# Side-chain preferences of an antibody Fv against a TIGR02293 family antitoxin

The starting design is an antibody Fv that meets its target, a TIGR02293 family antitoxin from a toxin-antitoxin system, with both chains. The heavy chain lies mainly along a glycine-containing loop, while the light chain covers neighboring helices. All structures and binding effects described here are computed predictions, not experimental measurements.

Target sequence: MVALTGTGLVPKRRGKLVLKEQSSDILLGGRARFDDRISIYRLTEEGIPLTAIIKFVSSVPMLKDEQVLAKIIGLSERTLHRRLKTPDEPLNPEQSARAVRFAQVLAKAEDIFGSSEEAQEWMAKPAMGLDGHKPVDLLTNPIGFELVDEFLTRLEYGVYQ

Starting design: VH: QVQLVQSGAEVKKPGASVKVSCKASGYTFTRYSINWMRQAPGQGLEWMGWIAAKSGNTKYADKFQGRVTFTLDTSISTAYMELSRLRSDDTAVYYCARTKAHNSQLDYWGQGTLVTVSS VL: DVVMTQSPLSLPVTLGQPASISCRSSQSLTVLDKVSFLHWYLQKPGQSPQLLIYKGSNRFSGVPDRFSGSGSGTDFTLKISRVEAEDVGVYYCMQGLHDPYTFGQGTKLEIK

Predicted structure:
């Protein structure tokens, strides 16, 4: 079994995602895939409607806090509250990219940890391998995303080695 | 004008397969998902799953997993539903309906296809 | 699976009178207390279903304003302010939030 890491959670070796946890399909709406970067670019340039984020939130309890959700997608809490009244209006490309970035990291963590619940616990707690930052707090910019993504890659290799 | 036109009625024996087509027109096919529902005679509606027209990604209701397959031919804006190992309780009208990506409301429906399974 | 319970299942109504149909879900359909993934359909005799109301209260294009939807959480209502002969058929609520999507049993509206 894998040793304890900086979040207090240990990755489990899993060959498959839980079939009922399709976070990326909810958010991407069947229009893009994480392994097709040009499709992600096109989707985020068109903008993801807030409806997609809201539906995705139903499967990600940590995002049910409007304060956390607003931080992730790059809106003020006041603006998010206003936009919830017109949920079919798309987010701008930067906000859309933030939502995709969060979903990418969550999907990778789900694969590594074997469940959405464990992945979300990891996302919300300080990680020593990330200088004590919460993974969710690093996802607000592209460098933070790279740090989290690289960290998850190292966890994956450590499970095998 | 958005329109979904389904293939005609089918009569099948138990154990056979059926493939129902759903041809879309009047909109950008790849911006939507096609959902499949069925309705047994005199009964309510049952959702079977969806296929995303852009990616080909599918979601099947657990009840149908392993027996149903959704496919596309995007060159003719057509979705297909194939149900295998048919039983008499698969007798129903099968509907396709579209959903805009990221949504779940079924805004336009096909006319329905009656599939009768009888020995 | 999320169970959708409609009442009444049979609704005889006098022409010109209001009608109300209830839909209750076994799980909340409202996210962030703001957006509800509850939809209403009408299936007229011999026809396929047609969308009436989406996301709790939004009328679909071409739907008369005598139809309105309300509710949140687990309790939703479809109202018809003045029933007309063309309103005859079976009304279904549907939830589109939880996997799998599920429909209510239907409410058959008939003119007395």

Numbering is sequential along each chain. The heavy-chain CDR2 and CDR3 loops gather around target L27 to R31. Light-chain CDR1 rests on a largely hydrophobic patch comprising target I54, V57, L84 and P87, and light-chain CDR3 hydrogen bonds to target K55. Each mutant is built on and compared with the reference, meaning the best design up to that point.

## Light-chain CDR1 and the heavy-chain loops

The predicted effect of light-chain V35->K on binding is strongly unfavorable. Valine sits against target I54 and P87, whereas the mutant cannot be placed reliably on the target. A long, charged side chain probably suits this nonpolar surface poorly.

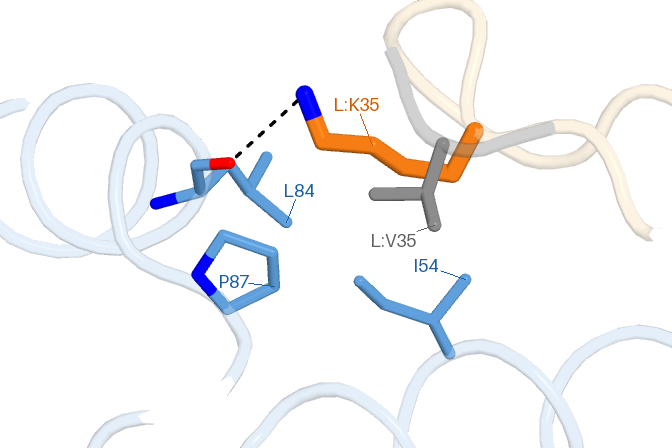
Light-chain V35->K beside target I54, L84 and P87, with the old side chain gray, the new one orange and target residues blue. These views use one predicted model apiece and draw its polar contacts as dashes; only those that persist from model to model count as bonds in the text.

Engineered into the reference, heavy-chain A101->Y tightens predicted binding. Alanine touches target G29 and R31; tyrosine keeps the R31 contact and adds a hydrogen bond to the backbone of target L28. Its greater reach and polar tip plausibly outweigh the loss of packing between heavy-chain K54 and target R31. This mutant becomes the reference.

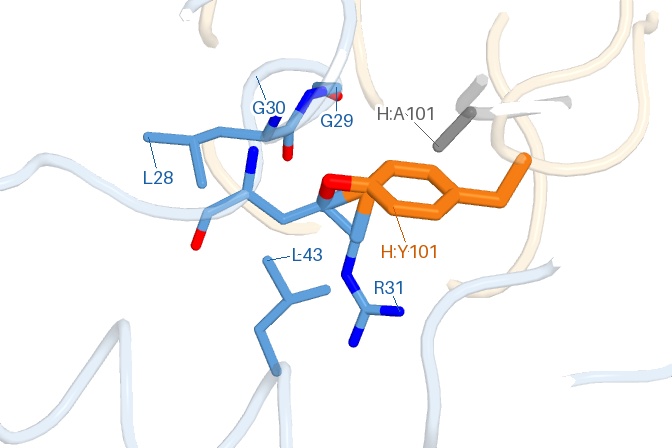
Heavy-chain A101->Y with target L28, G29, R31 and L43.

The Fv bearing heavy-chain S55->Y/Y101->H is expected to bind about as well as the reference. Heavy-chain Y55 trades serine's hydrogen bond to the target G30 backbone for one to D36 and packing along target R31 to R33. Heavy-chain H101 gives up the bond to target L28 and lies against G29 and G30. Gains and losses may cancel, and neither substitution is kept.

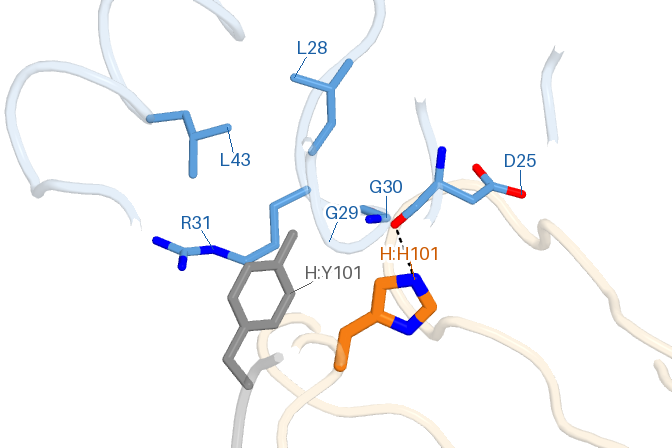
Heavy-chain Y101->H near target L28, G29, G30 and R31.

For heavy-chain S55->N/light-chain V31->I, the computed effect on binding is highly unfavorable. In the reference, the serine bonds to the backbone of target G30 and the valine touches target I54 and V57. Both replacements are larger and might crowd these sites, but without a dependable model of the complex the cause remains open.

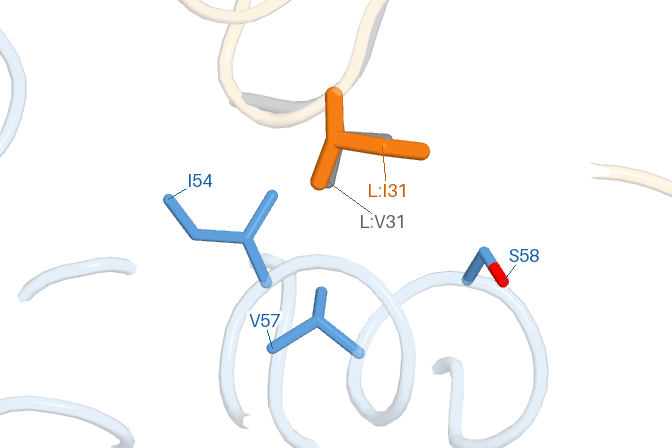
Light-chain V31->I beside target I54, V57 and S58.

## The light chain and the target's helices

Introducing light-chain V31->M/K34->H loosens modelled binding. Methionine keeps valine's contacts and also reaches target S58. Histidine still touches target L84 but lacks lysine's salt bridge to E66 and hydrogen bond to H81, and light-chain L32 parts from target K64. The missing polar bonds are a likely cause, although methionine may contribute.

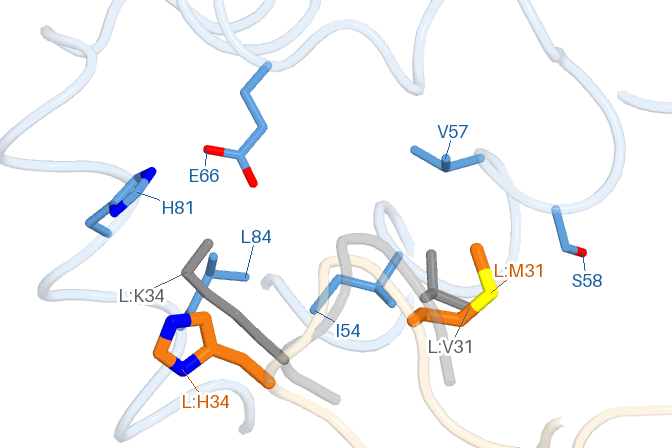
Light-chain V31->M/K34->H with target I54, V57, S58, E66, H81 and L84.

With light-chain F37->M, the Fv is predicted to hold the target far less well than the reference does. Phenylalanine lies across target T51, I54 and K55, and no trustworthy arrangement emerges with methionine. Since both are hydrophobic, the breadth and rigidity of the ring appear to matter.

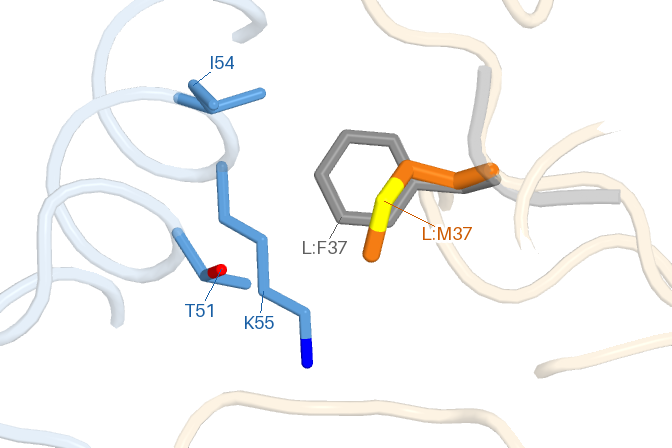
Light-chain F37->M near target T51, I54 and K55.

Light-chain L32->R has a strongly adverse predicted effect on binding. Leucine nestles among target V57, K64 and L84, while the mutant's position on the target is uncertain. Arginine would bring a positive charge next to a lysine and two nonpolar side chains, a probable mismatch.

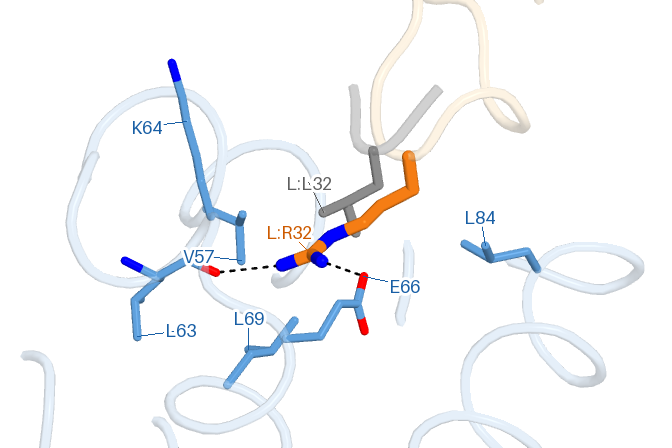
Light-chain L32->R among target V57, K64, E66 and L84.

Built into the reference, light-chain K34->L/K55->Q greatly weakens computed binding. These lysines form salt bridges with target E66 and D88, respectively, which neutral replacements cannot do. Lost charge pairing is a reasonable explanation, though there is no reliable mutant structure and the substitutions cannot be judged separately.

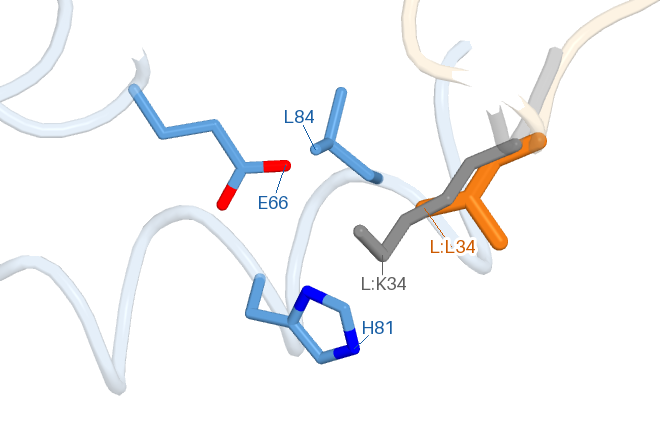
Light-chain K34->L beside target E66, H81 and L84.

The mutant carrying heavy-chain H102->I/light-chain L32->H is expected to bind much worse than the reference. Isoleucine cannot reproduce the histidine side chain's hydrogen bond to the target L27 backbone, and the light-chain substitution puts a polar ring where leucine meets target V57, K64 and L84. Either could explain why no convincing complex is found.

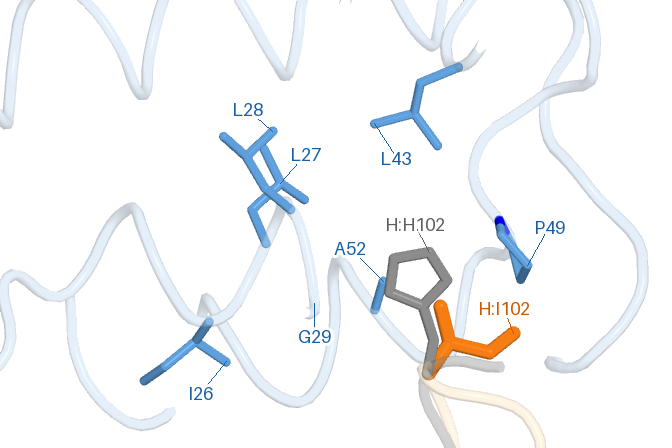
Heavy-chain H102->I with target L27, L28, P49 and A52.

## Around target G30, K55 and D88

The modelled effect of heavy-chain N57->I/light-chain K55->R on binding is favorable. Isoleucine forgoes asparagine's hydrogen bond to the target G30 backbone but rests against both G30 and R33. Arginine preserves the salt bridge to target D88, while light-chain F37 loses touch with target T51. Broader packing on the loop or better salt-bridge geometry could account for the gain, and both substitutions pass into the reference.

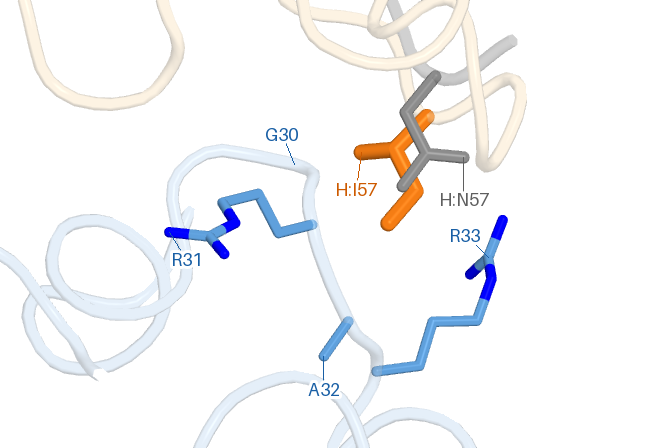
Heavy-chain N57->I along target G30, R31, A32 and R33.

Placed in this new reference, light-chain F37->L/R55->H loosens predicted binding. Leucine retains the contact with target K55 but not with I54, and histidine merely grazes target T51 instead of pairing with D88. Light-chain G96 also loses its backbone hydrogen bond to target K55. The result is consistent with a preference for a ring at light-chain 37 and a positive charge at 55, without isolating either.

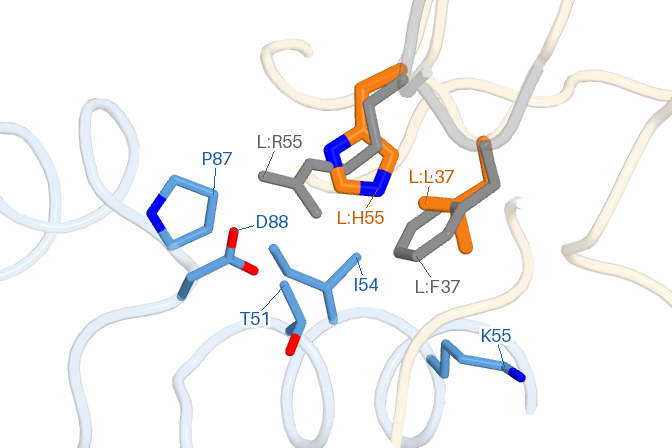
Light-chain F37->L/R55->H near target T51, I54, K55 and D88.

The Fv bearing heavy-chain S104->T/light-chain L32->T is computed to bind less well than the reference. Heavy-chain T104 makes fuller contact with target K55 than serine does. However, where light-chain L32 presses against target K64, E66 and L84, the shorter threonine only brushes I54, E66 and L84. An underfilled site may cost more than the added contact returns.

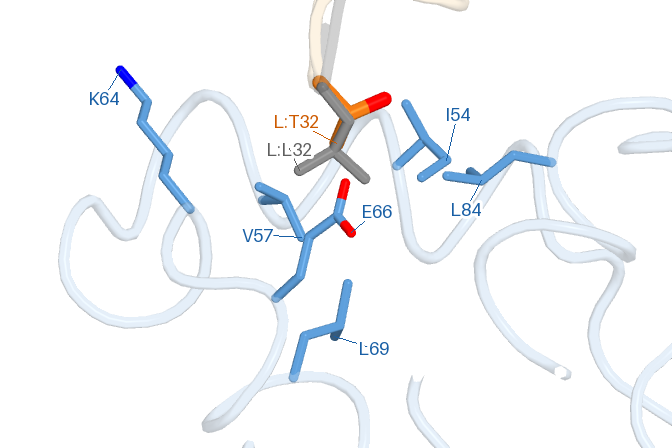
Light-chain L32->T among target I54, K64, E66 and L84.

Heavy-chain W50->Q/light-chain V31->I has an unfavorable predicted effect on binding. Tryptophan covers target G30, whereas glutamine finds no lasting contact. Isoleucine keeps target I54 and V57 and adds S58. Removing the ring may be responsible, but every mutant that enlarges light-chain V31 fares worse, always alongside another substitution, so isoleucine cannot be assumed harmless.

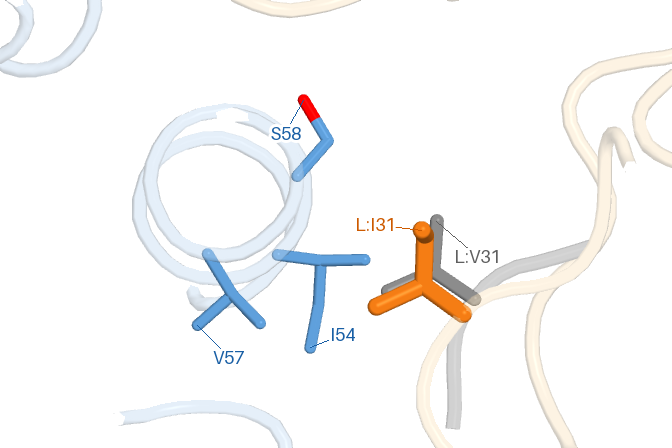
Light-chain V31->I with target I54, V57 and S58.

## The heavy chain around target R31

Engineered into the reference, heavy-chain R31->D/H102->G strengthens modelled binding. The heavy-chain arginine has no stable partner in the reference, while aspartate forms a salt bridge with target R31. Glycine gives up histidine's packing and its bonds to the target L27 and L28 backbone, and instead bonds through its own backbone to target T51.

Nearby, heavy-chain Y101 now hydrogen bonds to the target L27 backbone and leans on L28, perhaps using space the histidine vacates, and the heavy-chain T30 backbone bonds to target R31. Charge complementarity and repacking may both help, and the pair is carried forward.

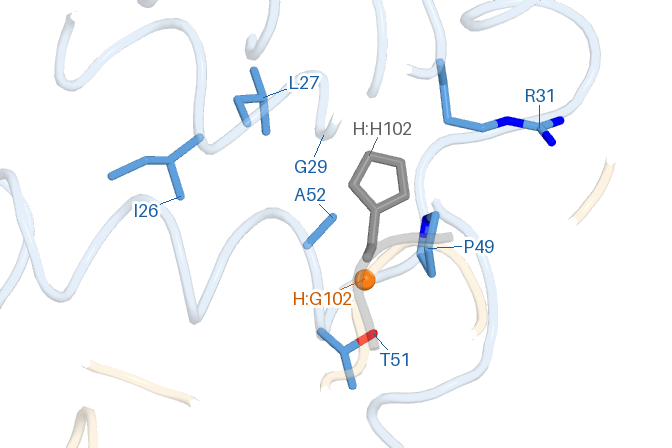
Heavy-chain H102->G beside target L27, P49, T51 and A52.

With heavy-chain Y101->I, the Fv is expected to hold the target less well than the reference does. Tyrosine bonds to the target L27 backbone and touches L28, G29, R31, L43, P49 and A52; isoleucine reaches only G29 and R31. Heavy-chain T30 and D31 also lose their bonds to target R31, suggesting that the ring both fills this site and steadies its surroundings. Tyrosine is retained.

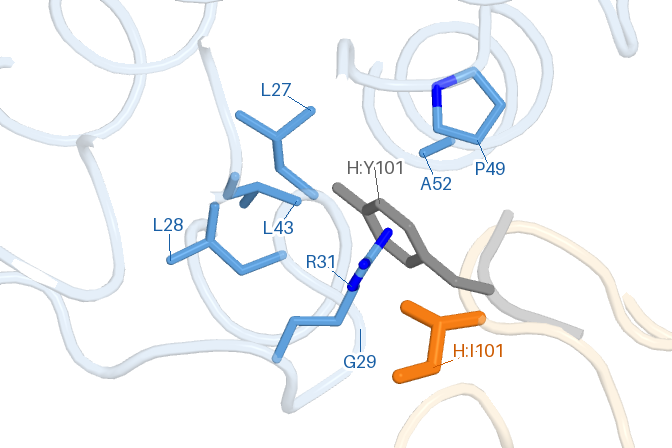
Heavy-chain Y101->I among target L27, L28, R31, L43, P49 and A52.

## The interface as a whole

The best design of the series combines heavy-chain R31->D/N57->I/A101->Y/H102->G with light-chain K55->R. Its interface is modelled with confidence, and it is predicted to bind far better than the starting design.

Final design: VH: QVQLVQSGAEVKKPGASVKVSCKASGYTFTDYSINWMRQAPGQGLEWMGWIAAKSGITKYADKFQGRVTFTLDTSISTAYMELSRLRSDDTAVYYCARTKYGNSQLDYWGQGTLVTVSS VL: DVVMTQSPLSLPVTLGQPASISCRSSQSLTVLDKVSFLHWYLQKPGQSPQLLIYRGSNRFSGVPDRFSGSGSGTDFTLKISRVEAEDVGVYYCMQGLHDPYTFGQGTKLEIK

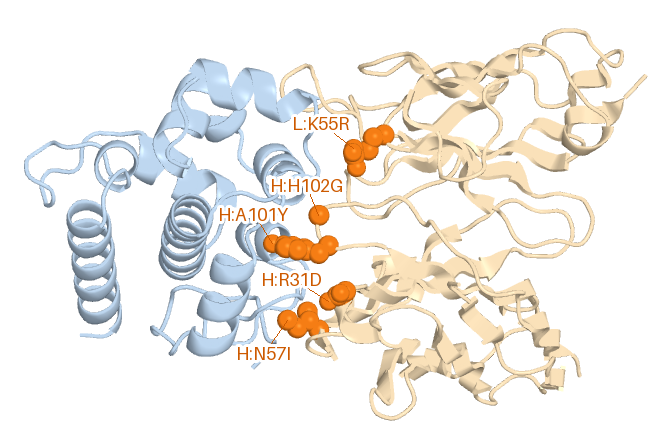
The whole final complex, with the target pale blue, the Fv pale orange and side chains that differ from the start as orange spheres.

Around target L27 to R33, the predictions favor tyrosine at heavy-chain 101, which offers both aromatic packing and a hydrogen bond to the target backbone. They also favor an acidic heavy-chain 31 facing target R31 together with glycine at heavy-chain 102, and isoleucine at heavy-chain 57 together with arginine at light-chain 55, each supported only as a pair. Heavy-chain W50 and S55 supply packing and a hydrogen bond at target G30.

Along the helices, the predictions favor valine at light-chain 31 and 35, leucine at 32 and phenylalanine at 37, flanked by positive charges at light-chain 34 and 55 that meet target E66 and D88. Single substitutions argue most clearly against a positive charge at light-chain 32 or 35 and against losing the ring at 37. Paired substitutions add caution about enlarging light-chain V31, shortening L32 or neutralizing the flanking charges.